User: This is a 72-residue minibinder and its target, a Tc1-like transposase DDE domain-containing protein from Gammaproteobacteria.

Target: MGLDNVDVWFQDEARFGQQNTTTRLWAKRGSRSRAVKQQQFEYAYLFGSVCPARGIGEALVVPRVNKDTMVEHLKQISTATEKGRHAVVIMDGASWHTDDIAEQFSNVSTIKLPPYSPELNPIEQVWSWLRQHYLANQSFTDYDDIVAKICAAWNRFLDSSKRVTKMCSRRWIELTS

Starting design: QDEREERRIELAIQFMETAEEQAKKSKNSAEVYAGVLSFVMPIFDAFNEGAIKKDPRIREAVQRMEDAIKEQ

Predicted starting complex, target first:
Amino acid sequence: MGLDNVDVWFQDEARFGQQNTTTRLWAKRGSRSRAVKQQQFEYAYLFGSVCPARGIGEALVVPRVNKDTMVEHLKQISTATEKGRHAVVIMDGASWHTDDIAEQFSNVSTIKLPPYSPELNPIEQVWSWLRQHYLANQSFTDYDDIVAKICAAWNRFLDSSKRVTKMCSRRWIELTS
Amino acid sequence: QDEREERRIELAIQFMETAEEQAKKSKNSAEVYAGVLSFVMPIFDAFNEGAIKKDPRIREAVQRMEDAIKEQ
Repeated sequence: MGLDNVDVWFQDEARFGQQNTTTRLWAKRGSRSRAVKQQQFEYAYLFGSVCPARGIGEALVVPRVNKDTMVEHLKQISTATEKGRHAVVIMDGASWHTDDIAEQFSNVSTIKLPPYSPELNPIEQVWSWLRQHYLANQSFTDYDDIVAKICAAWNRFLDSSKRVTKMCSRRWIELTS
Repeated sequence: QDEREERRIELAIQFMETAEEQAKKSKNSAEVYAGVLSFVMPIFDAFNEGAIKKDPRIREAVQRMEDAIKEQ
């Protein structure tokens, strides 16, 4: 196995959404009900991975983070990896990132970053870009709206493979392709 | 300036050490070593051209990973 046969992916999870205030009215005919202000938090989680050398990415938007969701995300990476190649996925050490998380995929392996090392994961640039360019100043009406807006933002990020490579390949990363 | 460079080098060394431990446990150790080298080699060169060749800790870790790839 040579260095030329490995795709390096950078993976992370991000949370998007907002605290919502919901006013609920309980009204019976002939009575007056006081509105009860209920704060609801509407969030969705984006499992995102980028392969800067290929200028591609995969994403999965879910209501909660867990091991099953990570397995589904790794399946996306496995499927996106060309025959005869191996994906090495660099990720953080979250509790759902178990040592055996990729065992069912013959063409995927995972590597955990040390704690507190965001400087090593270029996907942080992607999160910043999504928040600044497409999700900033957005109001979300409900969970489905959060999902739709996240997916649209992610797809716009991926519209240019050159953008993916350039943003996620700083000078030092470009040398790996 | 110098402090940021030292921190980046220190993080990369820490990553190599933890990645080496993980690769030893993996059924795909050669692939993991290859991925780690593909990632870190440009980091060291980009931060300080030649730092890999000048720092024995980095050179020895890279050599161990290259040797492990060959033995697979």

How does the binder sit?

Advisor: The structures and binding effects here all come from computation, not measurement. On the binder's first helix, Arg7 forms a salt bridge with the target's Glu119, Phe15 lies against its Ile111, Leu113 and Pro114, and Gln22 hydrogen-bonds to its Lys112 backbone. On the second helix, Phe39 nestles among the target's Phe10, Ile90, Leu120 and Trp172.

User: Were the binder to carry Arg8→Tyr, how would it fare?

Advisor: Likely better, so the substitution is kept. Arg8, on the first helix, makes no lasting contact, whereas tyrosine meets the target's Glu119, Trp172 and Leu175. Its ring probably suits this largely greasy patch.

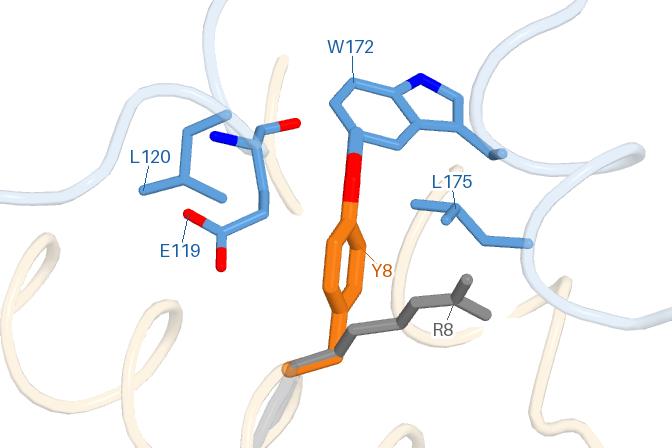
Arg8→Tyr near the target's Glu119, Trp172 and Leu175, with the old side chain gray, the new one orange and target residues blue. Dashes in these pictures mark polar contacts in a single prediction; the text follows the consensus of the predictions, so the two can differ.

User: Would you expect Ala46→Glu to loosen the hold?

Advisor: No, the predicted hold is about the same, and Ala46 stays. On the second helix, alanine grazes the target's Trp172 and Thr176, while glutamate reaches Ile173. Gains and losses along the first helix may cancel.

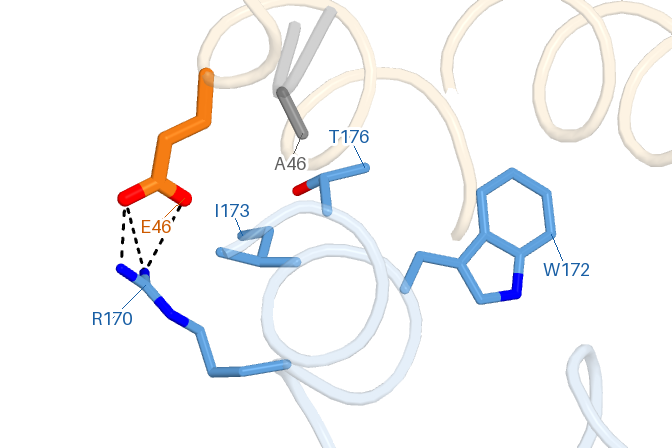
Ala46→Glu beside the target's Trp172, Ile173 and Thr176.

User: Is the mutant with Ser26→Asn and Ala34→Ile going to bind worse?

Advisor: Yes, far worse by prediction. Loop residue Ser26 skims the target's Ser109, and Ala34, on the second helix, touches its Leu3. The mutant cannot be placed reliably, so its contacts are unknown and neither substitution can be singled out.

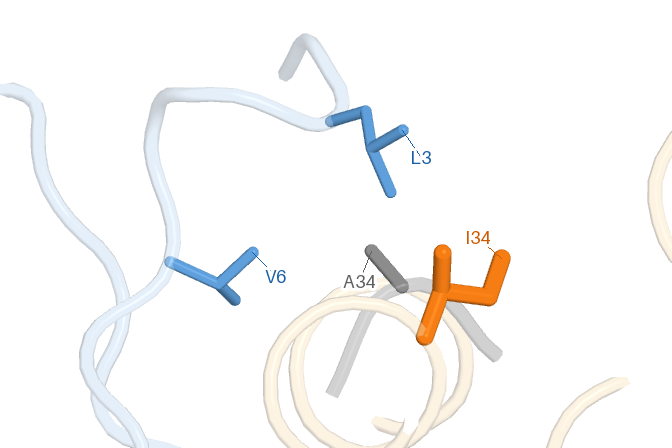
Ala34→Ile near the target's Leu3 and Val6, with the mutant overlaid on the earlier pose.

User: How would Val32→Tyr compare with the best design so far?

Advisor: Likely far worse. Valine, on the second helix, rests against the target's Ile111. Tyrosine keeps that, adds Ser109 and hydrogen-bonds to the Thr110 backbone. Extra contacts don't explain a loss, but the ring may be too bulky against this strand.

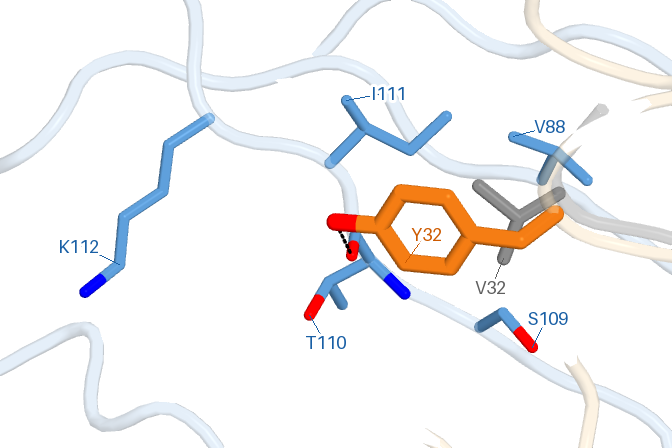
Val32→Tyr beside the target's Ser109, Thr110 and Ile111.

User: Would Glu31→Ala weaken the grip?

Advisor: No, the modelled grip hardly changes, and Glu31 stays. Early in the second helix, glutamate touches the target's Met1 and His86, and alanine keeps only His86. The charge seems dispensable.

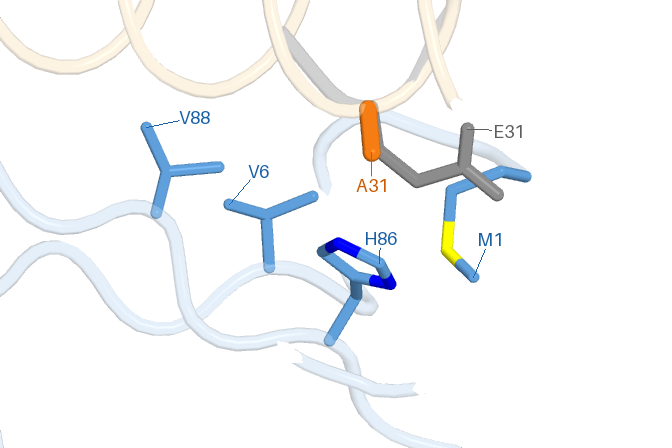
Glu31→Ala near the target's Met1 and His86.

User: Does pairing Gln22→Glu with Ile43→Phe make binding worse?

Advisor: Yes, it is predicted to. Glu22 gives up glutamine's hydrogen bond to the target's Lys112 backbone and puts a negative charge near its Asp99. Phe43 keeps isoleucine's contact with the target's Trp172 and adds Thr176, while the binder's Tyr8 loses Glu119 and Trp172. Either repulsion or crowding could be responsible.

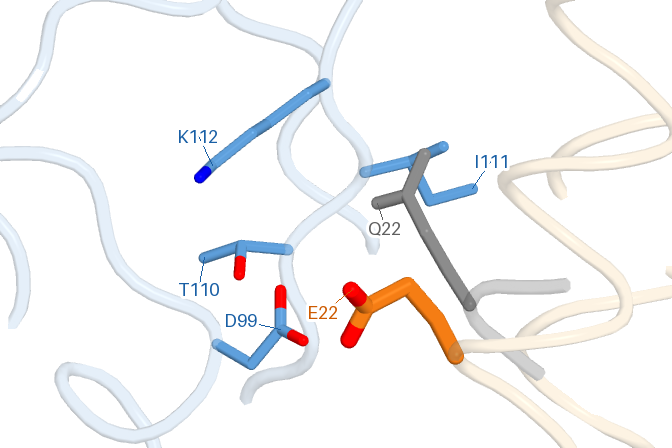
Gln22→Glu near the target's Asp99 and Lys112.

User: How would the binder fare with Asn28→His and Gly35→Ala?

Advisor: Likely better, and both are carried forward. In the loop, His28 stays against the target's His86 but loses asparagine's hydrogen bond to Ser109. Gly35 only brushes the target's Val6, Val8 and Val88, whereas alanine settles onto Val88. Its methyl may fill a gap and steady the second helix, though the credit belongs to the pair.

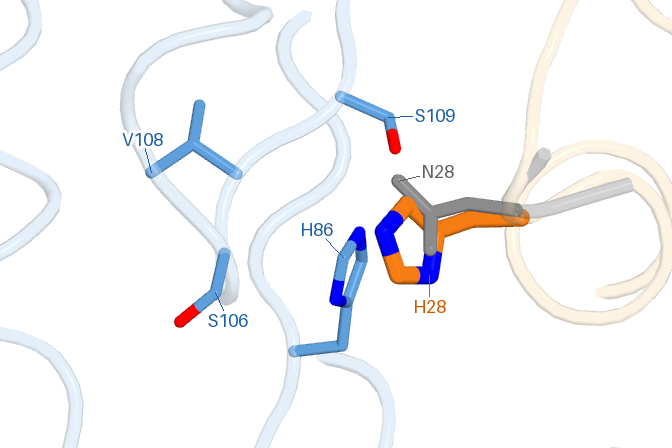
Asn28→His beside the target's His86 and Ser109.

User: Would you expect Arg4→Lys to loosen the hold?

Advisor: Yes, the computed hold loosens. Near the start of the first helix, arginine glances off the target's Leu175, and lysine finds no regular partner. The binder also shifts, its Phe39 leaving the target's Ile90 and Leu120, which may matter more than the local change.

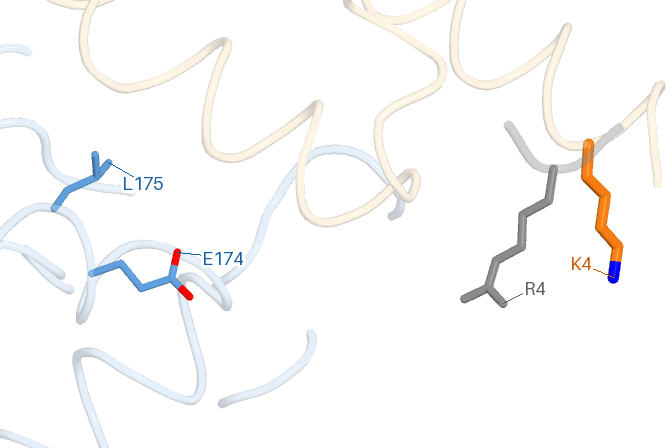
Arg4→Lys near the target's Glu174 and Leu175.

User: Is the Glu31→Pro mutant going to bind worse?

Advisor: Yes, predictions say so. Glutamate here meets the target's Leu3, Val6 and His86, while proline meets Met1 and His86, and the binder's Phe39 loses Ile90. Since alanine is tolerated, proline's rigid backbone is a likelier cause than the missing charge.

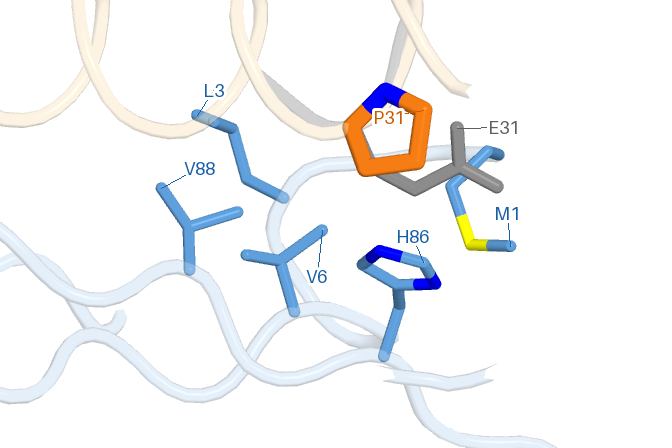
Glu31→Pro near the target's Met1, Leu3, Val6 and His86.

User: How would Ile43→Ser do against the best design so far?

Advisor: Likely worse. Both side chains reach the target's Trp172 from the second helix, but small, polar serine presumably covers the ring less well. The binder's Leu11 also loses the target's Glu119.

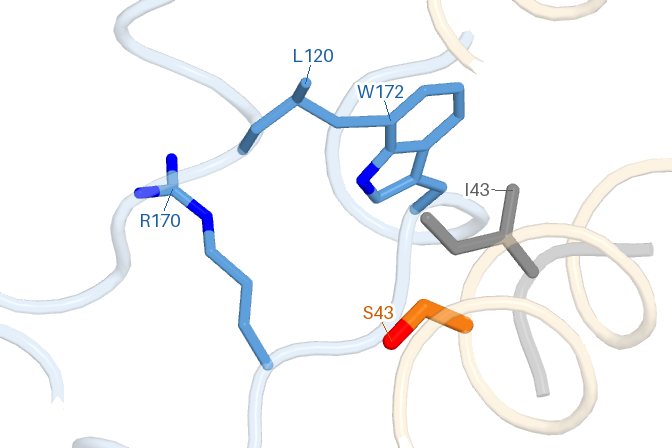
Ile43→Ser beside the target's Leu120, Arg170 and Trp172.

User: Would Phe47→Tyr slacken the hold?

Advisor: No, the predicted hold tightens, and Tyr47 is kept. Phenylalanine, on the second helix, touches the target's Leu175 and Thr176, yet tyrosine has no persistent target contact. The benefit may be indirect, as the binder's Tyr8 and Phe15 both gain the target's Leu120, and Arg7 lies closer against Glu119.

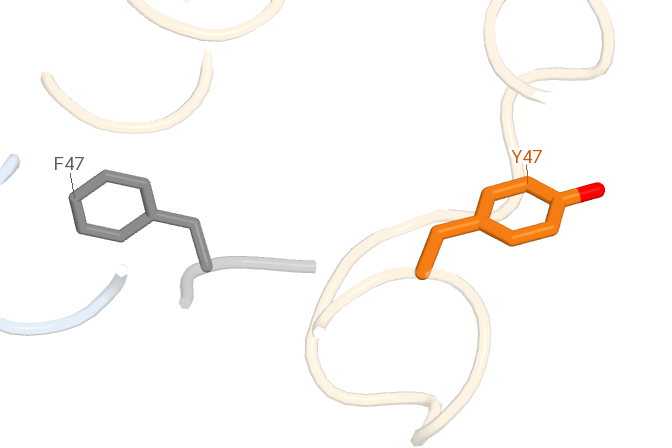
Phe47→Tyr, with the old binder overlaid on the new pose and no target residue near enough to draw.

User: Will Gln1→Met make it bind worse?

Advisor: Yes, in the prediction. The terminal glutamine just grazes the target's Thr176, and methionine holds on to nothing. The binder's Phe15 loses the target's Leu120, but the local contacts don't explain why.

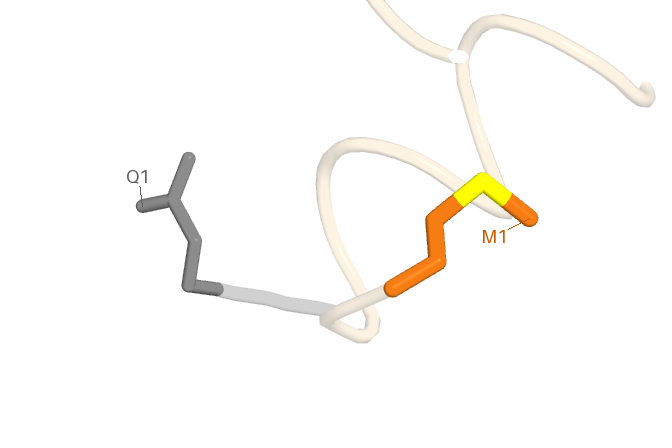
Gln1→Met, with the old binder overlaid on the new pose and no target residue within drawing range.

User: Were the binder to carry Val36→Ala, how would it compare?

Advisor: Likely worse. Both residues only skim the target's Ile111. Despite some gains elsewhere, the binder's Phe15 loses the target's Leu120, and Arg7 lies less snugly against Glu119. Valine may brace the second helix against the first.

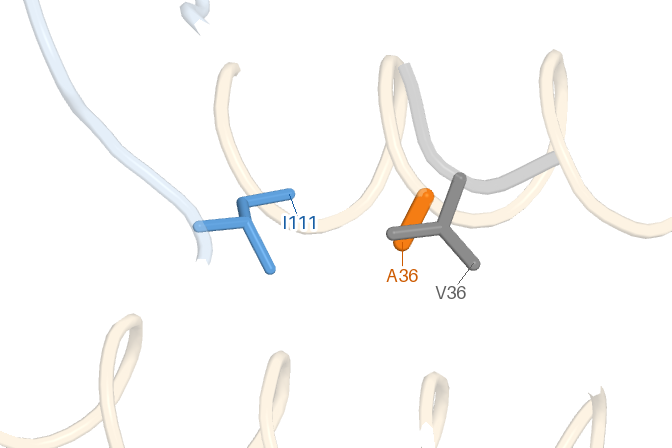
Val36→Ala near the target's Ile111.

User: Would Glu31→Ala loosen the hold of the present design?

Advisor: No, the expected hold is again about unchanged, so Glu31 remains. Alanine drops the target's Val6 but keeps His86, suggesting that the long side chain adds little.

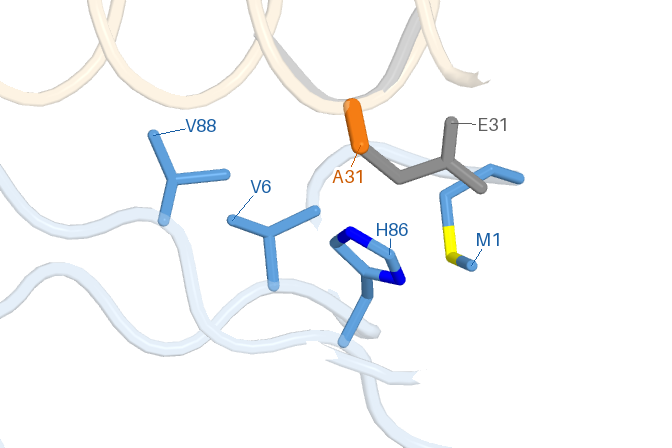
Glu31→Ala near the target's Val6 and His86.

User: Is a mutant with Arg7→Met and Phe39→Tyr going to bind worse?

Advisor: Yes, far worse as modelled. Met7 still touches the target's Glu119 but forfeits the salt bridge and a hydrogen bond to the Tyr116 backbone. Tyr39 trades the target's Ile90 for Trp172 and hydrogen-bonds to the Leu120 backbone. The lost charge pair and a hydroxyl in a greasy pocket are both plausible causes.

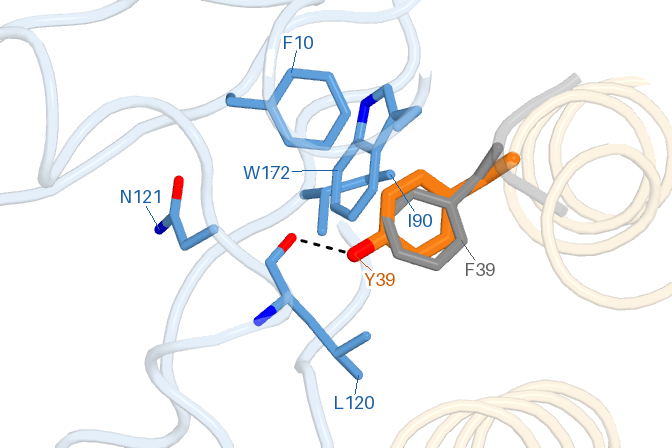
Phe39→Tyr among the target's Phe10, Ile90, Leu120 and Trp172.

User: How would Val32→Ile with Pro42→Met fare?

Advisor: Likely worse. Ile32 adds the target's Ser109 to Ile111, while Met42 loses proline's contact with its Arg170. The binder shifts, and its Phe15 leaves the target's Leu120. Extra bulk at 32 would fit the tyrosine result, but removing proline could also reshape the second helix.

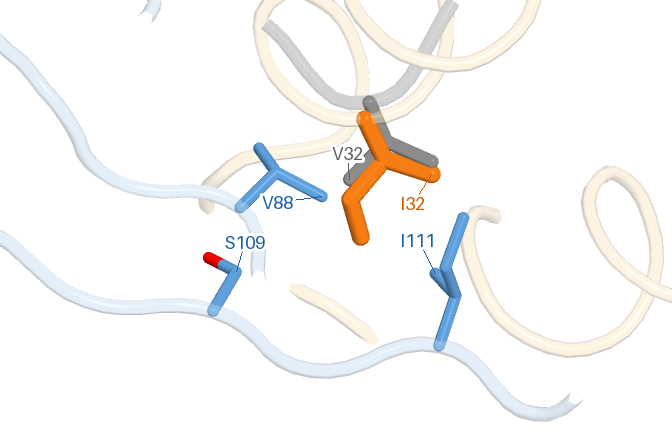
Val32→Ile beside the target's Ser109 and Ile111.

User: Would you expect Ala34→Lys to loosen the hold?

Advisor: No, the predicted hold is much the same, and Ala34 stays. Alanine touches the target's Leu3, and lysine its Val6 instead. A flexible chain can probably leave its charge in water here.

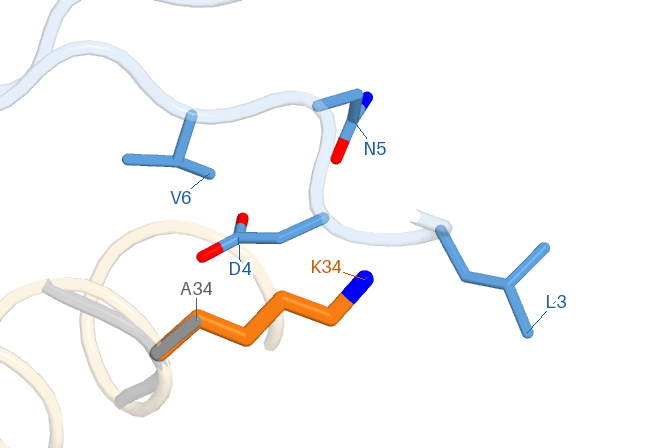
Ala34→Lys near the target's Leu3 and Val6.

User: Which design comes out best overall?

Advisor: The one carrying Arg8→Tyr, Asn28→His, Gly35→Ala and Phe47→Tyr. It is predicted to bind far better than the starting design, with a confidently modelled interface.

Final design: QDEREERYIELAIQFMETAEEQAKKSKHSAEVYAAVLSFVMPIFDAYNEGAIKKDPRIREAVQRMEDAIKEQ

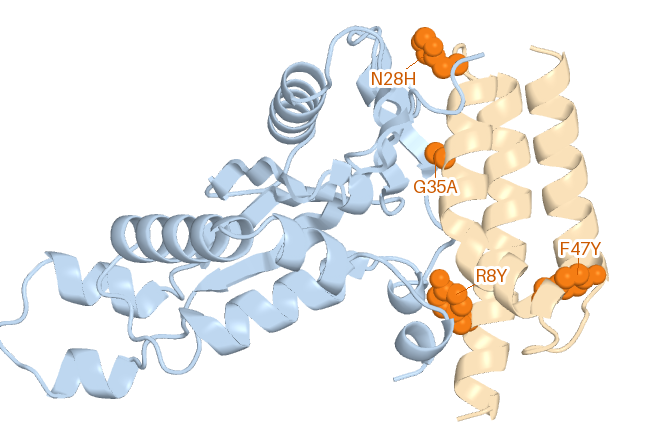
The final complex, with the target pale blue, the binder pale orange and side chains that differ from the start as orange spheres.

User: What does this target want from a binder?

Advisor: The predictions favor covering its hydrophobic surface around Ile90, Leu120 and Trp172. On the binder, that means aromatic rings at Tyr8, Phe15 and Phe39, supported by aliphatic Leu11 and Ile43. Contact between Phe15 and the target's Leu120 appears with one improvement and vanishes in several weaker mutants.

Polar anchors flank this core in the favored design, with Arg7 pairing with the target's Glu119 and Gln22 bonding to its Lys112 backbone, though neither is changed alone. Along the target's strands, the predictions favor compact Val32 and Val36, and Ala35 together with His28. They also prefer Tyr47, Arg4 and Gln1, despite little direct contact.

Binder positions 31, 34 and 46 tolerate some change. The predictions argue against a bulky ring at 32, proline at 31, alanine at 36 and serine at 43. Less certainly, they disfavor an acid at 22, a hydroxyl at 39 and losing the charge at 7.